Student: The target is a bacterial plasmid stabilization protein, with this sequence: MYNLIVKKSVKKDIEDINRDDLQRIADNIRVLKFNPLPPGVKKIKKGKEFYYRLRQGNFRIGYRFDSTEKLIEIIYVRRRSERTYL

The binder is a nanobody that starts as: QVQLVESGGGLVQAGGSLRLSCAASGSIYRVDIMGWYRQAPGKERELVAAINRIGVTKYADSVKGRFTISRDNAKNTVYLQMNSLKPEDTAVYYCNFEANTDPDLVFYDTPYWGKGTPVTVSS

Here is the predicted structure of the unmutated complex.
């Protein structure tokens, strides 16, 4: 299985999220440890780099992974808003 | 303090079945992942099966279709039903929990390991 690490900026991303939503986000993130590319994940290009994004309810979770080191890094947790459609 | 207690190992003939159980005791807020690993003499410890809080499973290719992992969240207990056992399944089987003991650390899990239960499959 993959090891999960969380970018320290994620602490601020999640501070206003209620416990029930946090638990659902955490459960969905932990699925990545079994398979880092589950169905429904999107590959997002950002400049010369890319990351992956999964959706949990009103939230989007950005992450990267390294299949050689068996590592997953959670980059952000964002609440879905009107501007995120852009 | 968290302790894992395994049971159900032993000696069985090839083609037989065993059911392993592992229960946690102590102060646990939530167990996120429960799993079984095994180690044969002179070999590396390998994942056998894992199951998360929402029922997603992963199996080693060598046991897929023969072994079934399940969990009881109310009892903090994991099970491994082992069917169609082969001599190459002979190993010490270890219970592993990835658990959270602090609800404020939602992404932090601590790994806990059982002492292991030996399984011997004779031909």
């Amino acid at each position: 299985m993959y090891n999960l690490i969380v970018k320290k900026s994620v602490k601020k991303d999640i501070e206003d999220i209620n416990r029930d939503d946090l638990q659902r986000i955490a459960d969905n993130i932990r699925v990545l440890k079994f398979n880092p590319l589950p169905p429904g994940v999107k590959k997002i290009k950002k400049g010369k780099e890319f990351y992956y994004r999964l959706r949990q309810g009103n939230f989007r979770i950005g992450y990267r992974f390294d299949s050689t080191e068996k590592l997953i890094e959670i980059i952000y947790v964002r609440r879905r808003s009107e501007r995120t459609y852009l | 303090q968290v302790q894992l207690v395994e049971s159900g190992g032993g000696l069985v003939q090839a083609g037989g079945s065993l059911r392993l159980s592992c229960a946690a005791s102590g102060s646990i807020y939530r167990v996120d992942i429960m799993g079984w690993y095994r180690q044969a003499p002179g070999k590396e410890r390998e994942l056998v099966a894992a199951i998360n809080r929402i029922g997603v499973t992963k199996y080693a290719d060598s046991v897929k279709g023969r072994f079934t992992i399940s969990r009881d969240n109310a009892k903090n207990t994991v099970y491994l039903q082992m069917n169609s056992l082969k001599p190459e399944d002979t190993a010490v089987y270890y219970c592993n929990f990835e658990a959270n003991t602090d609800p404020d650390l939602v992404f932090y899990d601590t790994p806990y390991w059982g002492k292991g239960t030996p399984v011997t499959v004779s031909s």

What is the site like?

Tutor: It is mostly helical, mixing nonpolar target residues such as Val31 and Phe34 with charged ones such as Asp27, Arg30 and Lys33. Numbering runs sequentially along each chain and follows no antibody scheme. All structures and binding effects here come from computation, not from experiment.

Student: The first candidate is R53Q, in CDR2. Binder Arg53 lies against target Gln23 and forms a salt bridge with target Asp27. What happens?

Tutor: Computed binding goes down. Gln53 hardly reaches either residue, and binder Ile54 loses contact with target Asp27. Giving up the charge pair probably accounts for the drop.

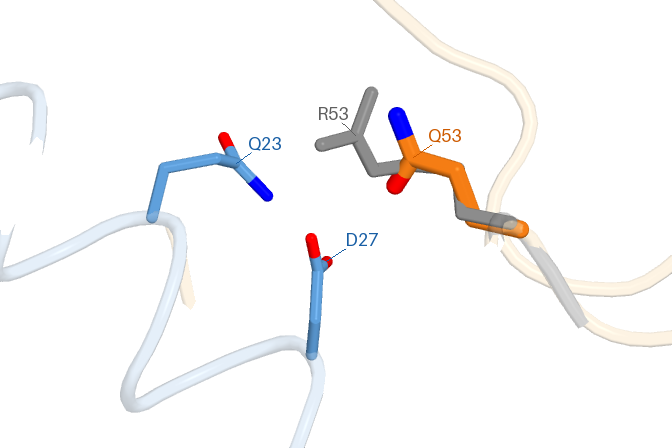
R53Q beside target Gln23 and Asp27, with the old side chain gray, the new one orange and target residues blue. These views use one predicted model apiece and draw its polar contacts as dashes; the text goes by what most predictions agree on, which may be fewer bonds.

Student: What about E98N, in CDR3? Binder Glu98 has a salt bridge to target Lys33.

Tutor: That candidate is far inferior by the score, and no reliable bound arrangement emerges. Shorter, neutral asparagine cannot replace the salt bridge, which may be an anchor.

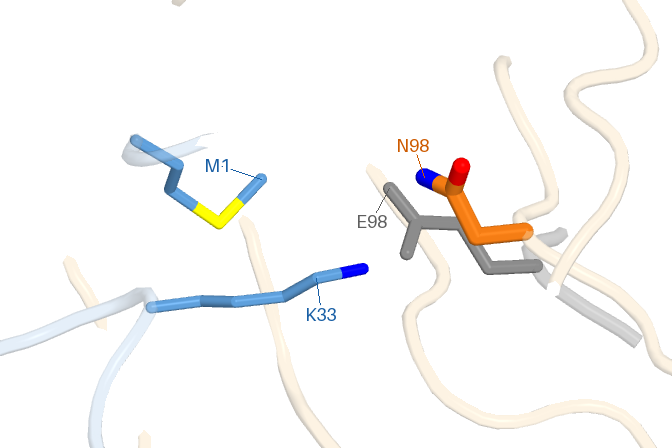
E98N with target Met1 and Lys33.

Student: In CDR1, binder Arg30 rests on target Gln23 and hydrogen-bonds to it, but sits near the target's own Arg30. How does R30M fare?

Tutor: It is predicted to diminish binding. Met30 touches Gln23 without the hydrogen bond, and binder Ile33 leaves target Met1. Those losses seem to outweigh any relief from repulsion.

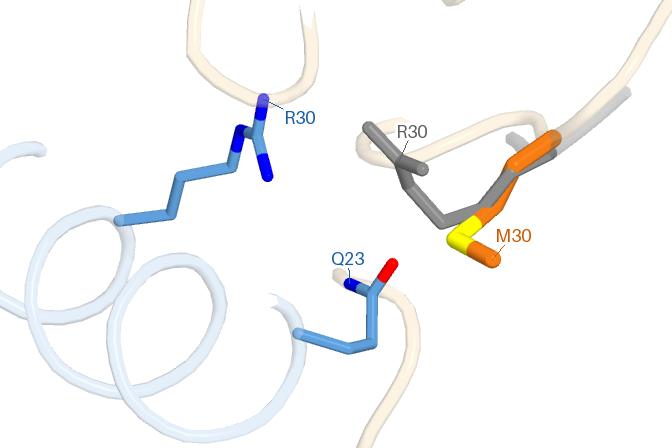
R30M with target Gln23 and Arg30.

Student: Next door, binder Tyr29 only grazes target Arg19. What does Y29R do?

Tutor: Computed binding goes up, so this becomes the working design. Arg29 finds no lasting partner, and binder Ile54 loses contact with target Asp27, so the contacts do not explain the gain.

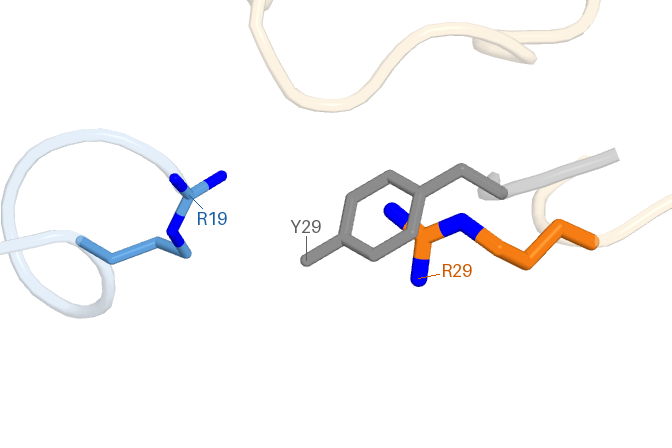
Y29R with target Arg19.

Student: And N100T, where binder Asn100 in CDR3 brushes target Arg30?

Tutor: It is inferior to the working design by the score. Thr100 gains a hydrogen bond to that arginine, but binder Arg29 now lies near target Arg19. Repulsion there may outweigh the new bond.

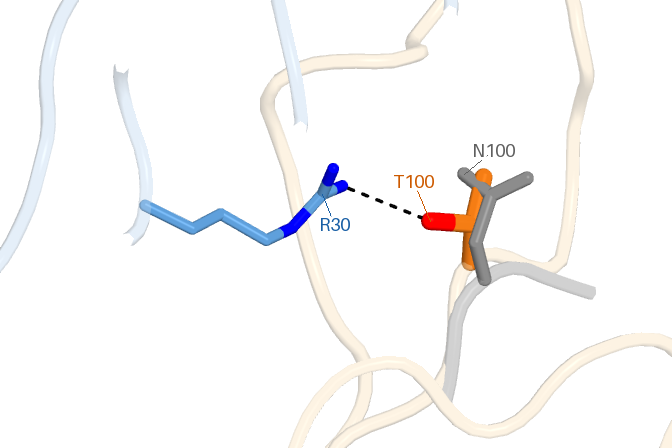
N100T with target Arg30.

Student: Binder Asp32 in CDR1 leans on target Arg30 and forms a salt bridge with it, while lying near target Asp27. What comes of D32N?

Tutor: The edit is predicted to boost binding and joins Y29R in the working design. Asn32 still touches target Arg30, without the salt bridge. Binder Arg30 also loses its hydrogen bond to target Gln23, and binder Arg53 its bridge to Asp27. Removing a negative charge near Asp27 is plausibly worth more than these losses.

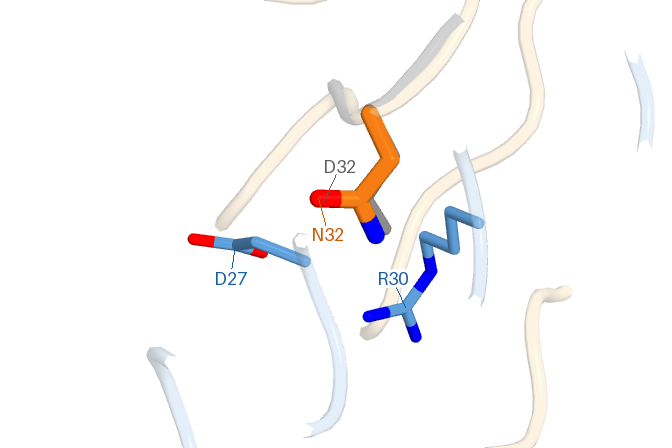
D32N with target Asp27 and Arg30.

Student: Binder Ile33, also in CDR1, nestles against target Met1, Lys33 and Phe34. What about I33H?

Tutor: Computed binding falls sharply. His33 retains only Met1, suggesting that a flat, polar ring fits this nonpolar surface poorly.

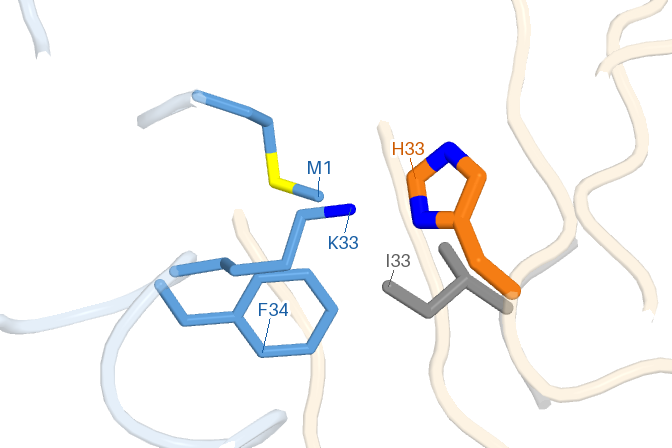
I33H with target Met1, Lys33 and Phe34.

Student: And I33L, starting from those same contacts?

Tutor: Computed binding goes down. Leu33 keeps target Met1 and Phe34 but misses Lys33, although binder Arg30 regains its hydrogen bond to target Gln23. Isoleucine's shape appears to matter along with its greasiness.

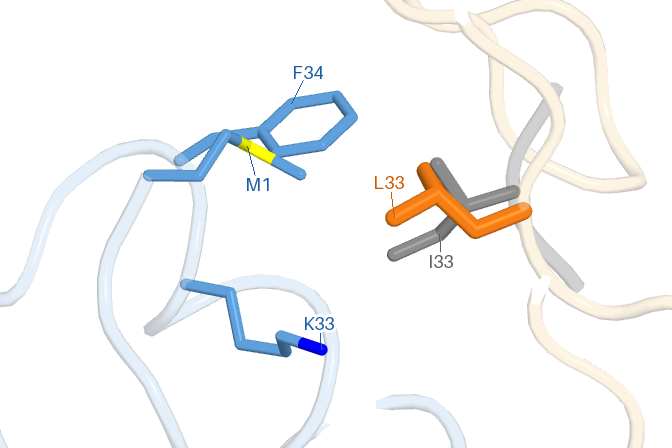
I33L with target Met1, Lys33 and Phe34.

Student: In CDR2, binder Val56 contacts target Phe34. What does V56F do?

Tutor: The score is about level, so valine stays. Phe56 rests on target Val31 instead, apparently trading one nonpolar contact for another.

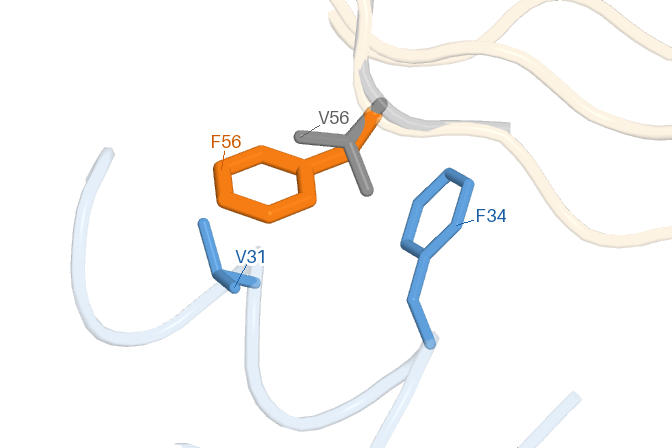
V56F with target Val31 and Phe34.

Student: E98R returns to binder Glu98, the salt-bridge partner of target Lys33. What is the result?

Tutor: It is predicted to diminish binding. Arg98 reaches target Met1 but puts a positive charge beside Lys33. Together with E98N, this suggests the position needs its negative charge.

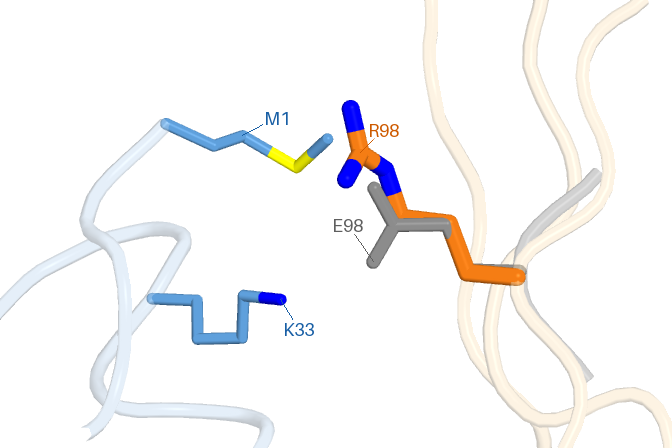
E98R with target Met1 and Lys33.

Student: Binder Tyr108 in CDR3 skims target Arg30. How about Y108H?

Tutor: Computed binding hardly moves, and the edit is not kept. His108 makes similarly faint contact, so this ring probably contributes little.

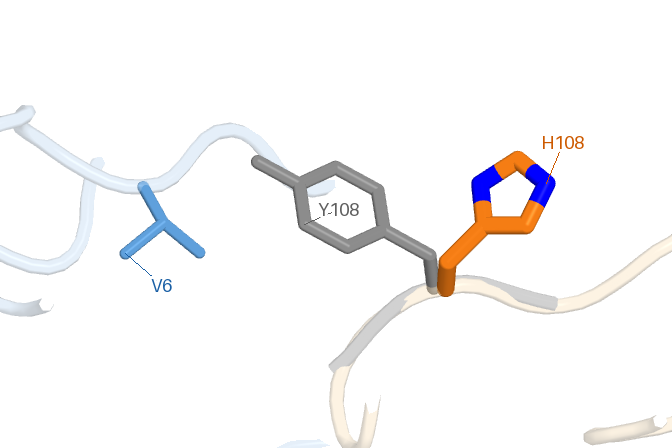
Y108H with target Val6.

Student: And I51P, where binder Ile51 in CDR2 has marginal contact with target Phe34?

Tutor: The candidate is far inferior by the score, and its placement on the target is uncertain. Proline restricts the backbone and removes an amide hydrogen, so it may disturb the structure supporting CDR2.

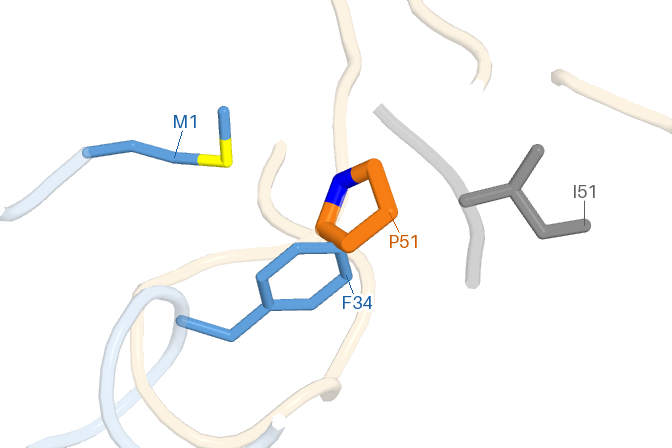
I51P laid onto the earlier design's pose, with target Met1 and Phe34.

Student: Binder Asp109 in CDR3 forms a salt bridge with target Arg30. What does D109E do?

Tutor: Computed binding goes down. Yet Glu109 lies against target Arg30 and bridges to both it and Lys33, while binder Arg30 regains its hydrogen bond to target Gln23. The contacts do not explain the drop, though ordering a longer side chain may carry a cost.

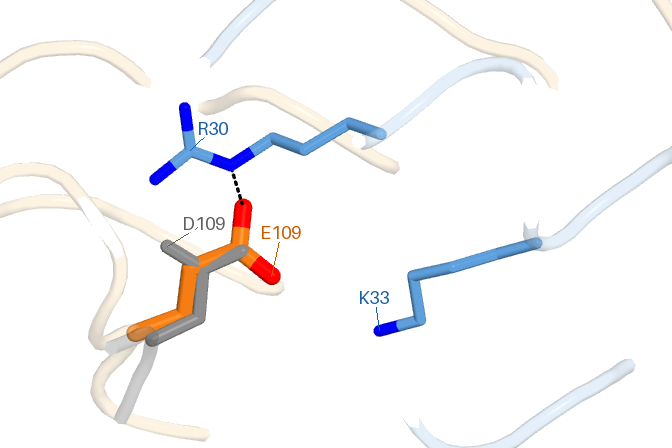
D109E with target Arg30 and Lys33.

Student: In CDR2, binder Asn52 sits against target Phe34. How does N52T fare?

Tutor: It is superior by the score and enters the working design. Thr52 touches both target Val31 and Phe34. Binder Ile54 gains contact with target Asp27 and Val31, and binder Arg30 hydrogen-bonds to target Gln23, while binder Val56 leaves Phe34. Threonine's methyl group likely suits this nonpolar patch.

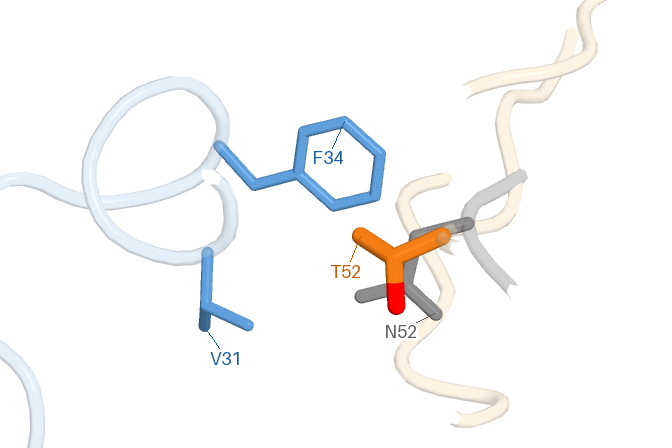
N52T with target Val31 and Phe34.

Student: What if that threonine, lying on target Val31 and Phe34, changes through T52P?

Tutor: Computed binding declines. Pro52 keeps only Phe34. Binder Ala50 gains target Met1, but binder Val56 loses Val31, and hydrogen bonds disappear from binder Arg30 to target Gln23 and from binder Lys58 to the Phe34 backbone. Proline may reshape the loop.

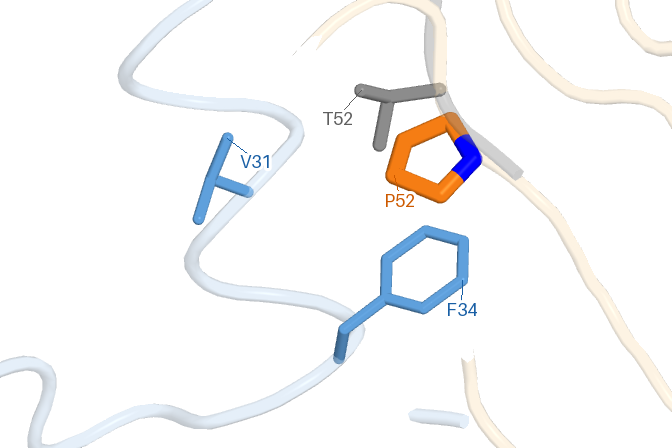
T52P with target Val31 and Phe34.

Student: Binder Tyr108 now lightly brushes target Val6 and Arg30. What about Y108E?

Tutor: Predicted binding is essentially unchanged, so tyrosine stays. Glu108 only grazes target Arg30, and binder Phe107 loses target Ile14. The added charge seems to find no firm partner.

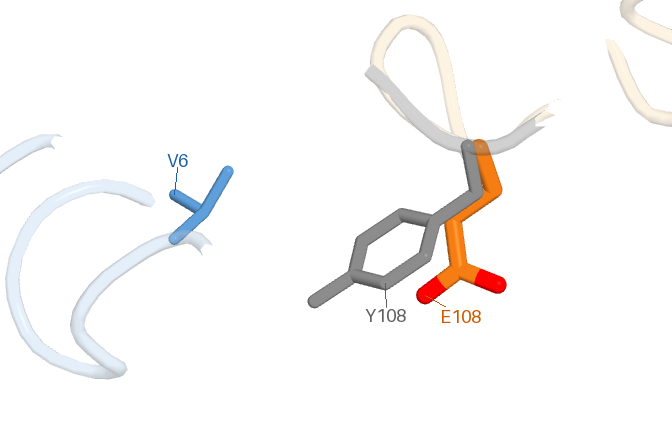
Y108E with target Val6.

Student: And Y108D, from the same light contacts?

Tutor: It roughly ties by the score and is not adopted. Asp108 also skims target Arg30, and binder Phe107 again loses target Ile14. The position looks tolerant, presumably because it is peripheral.

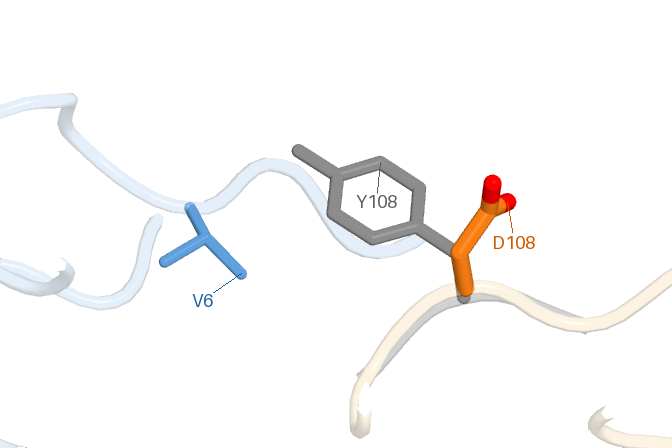
Y108D with target Val6.

Student: Binder Thr57 in CDR2 scarcely meets target Phe34. What does T57V do?

Tutor: Computed binding holds about steady, and threonine remains. Val57 scarcely meets Phe34 either, so it is probably too remote for added greasiness to help.

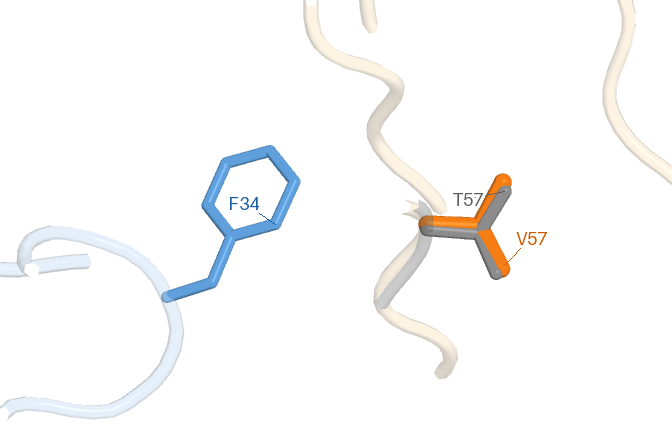
T57V with target Phe34.

Student: Binder Ile54 in CDR2 rests on target Asp27 and Val31. How about I54A?

Tutor: The score is much the same, leaving the working design as it is. Ala54 has no persistent target contact, and binder Arg30 loses its hydrogen bond to target Gln23. These interactions apparently add little here.

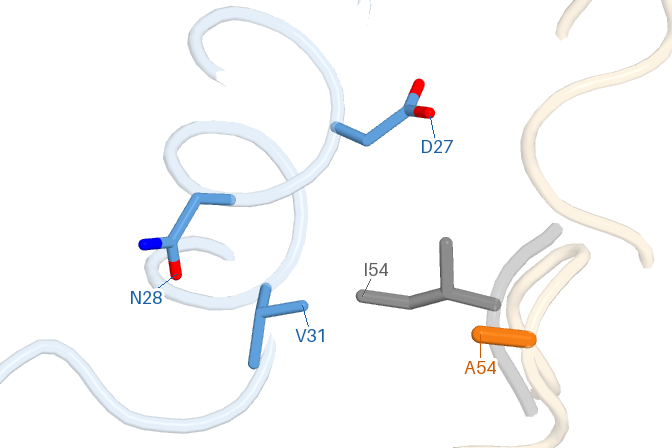
I54A with target Asp27, Asn28 and Val31.

Student: Which design is best overall?

Tutor: The one carrying Y29R, D32N and N52T. It is far superior to the start by the score, and its interface is predicted with confidence. Its sequence is: QVQLVESGGGLVQAGGSLRLSCAASGSIRRVNIMGWYRQAPGKERELVAAITRIGVTKYADSVKGRFTISRDNAKNTVYLQMNSLKPEDTAVYYCNFEANTDPDLVFYDTPYWGKGTPVTVSS

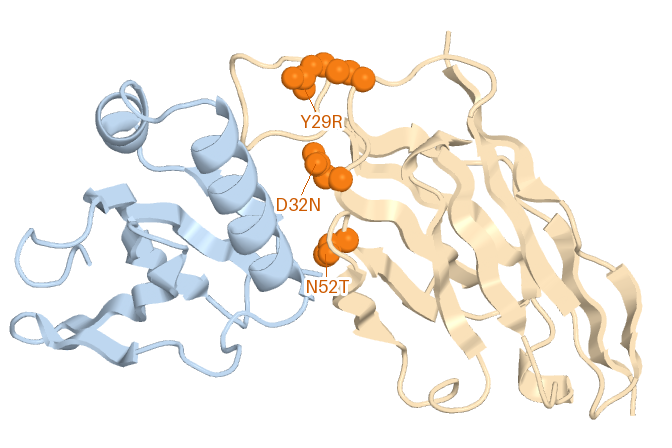
The whole final complex, with the target pale blue, the binder pale orange and the side chains from Y29R, D32N and N52T as orange spheres.

Student: So what does this target want from a binder?

Tutor: The predictions favor compact, branched side chains around target Val31, Lys33 and Phe34, namely binder Ile33 and Thr52. They also favor well-placed charges: binder Glu98 facing target Lys33, binder Asp109 facing target Arg30, and neutral Asn32 in place of an acid near target Asp27. Arginine is preferred over the alternatives tried at binder positions 29, 30 and 53, and binder Arg30 ends up paired with target Asp27.

In the model, binder Phe107 covers target Val6, Ile14, Ala26 and Ile29, while binder Val106 meets target Leu22. Nonpolar side chains look appropriate there, though no edit tests them. Binder positions 54, 56, 57 and 108 tolerate the replacements tried.

The predictions argue against proline at binder positions 51 and 52, histidine or leucine at 33, removing the acid at 98 and lengthening the one at 109, even when the longer side chain adds a salt bridge.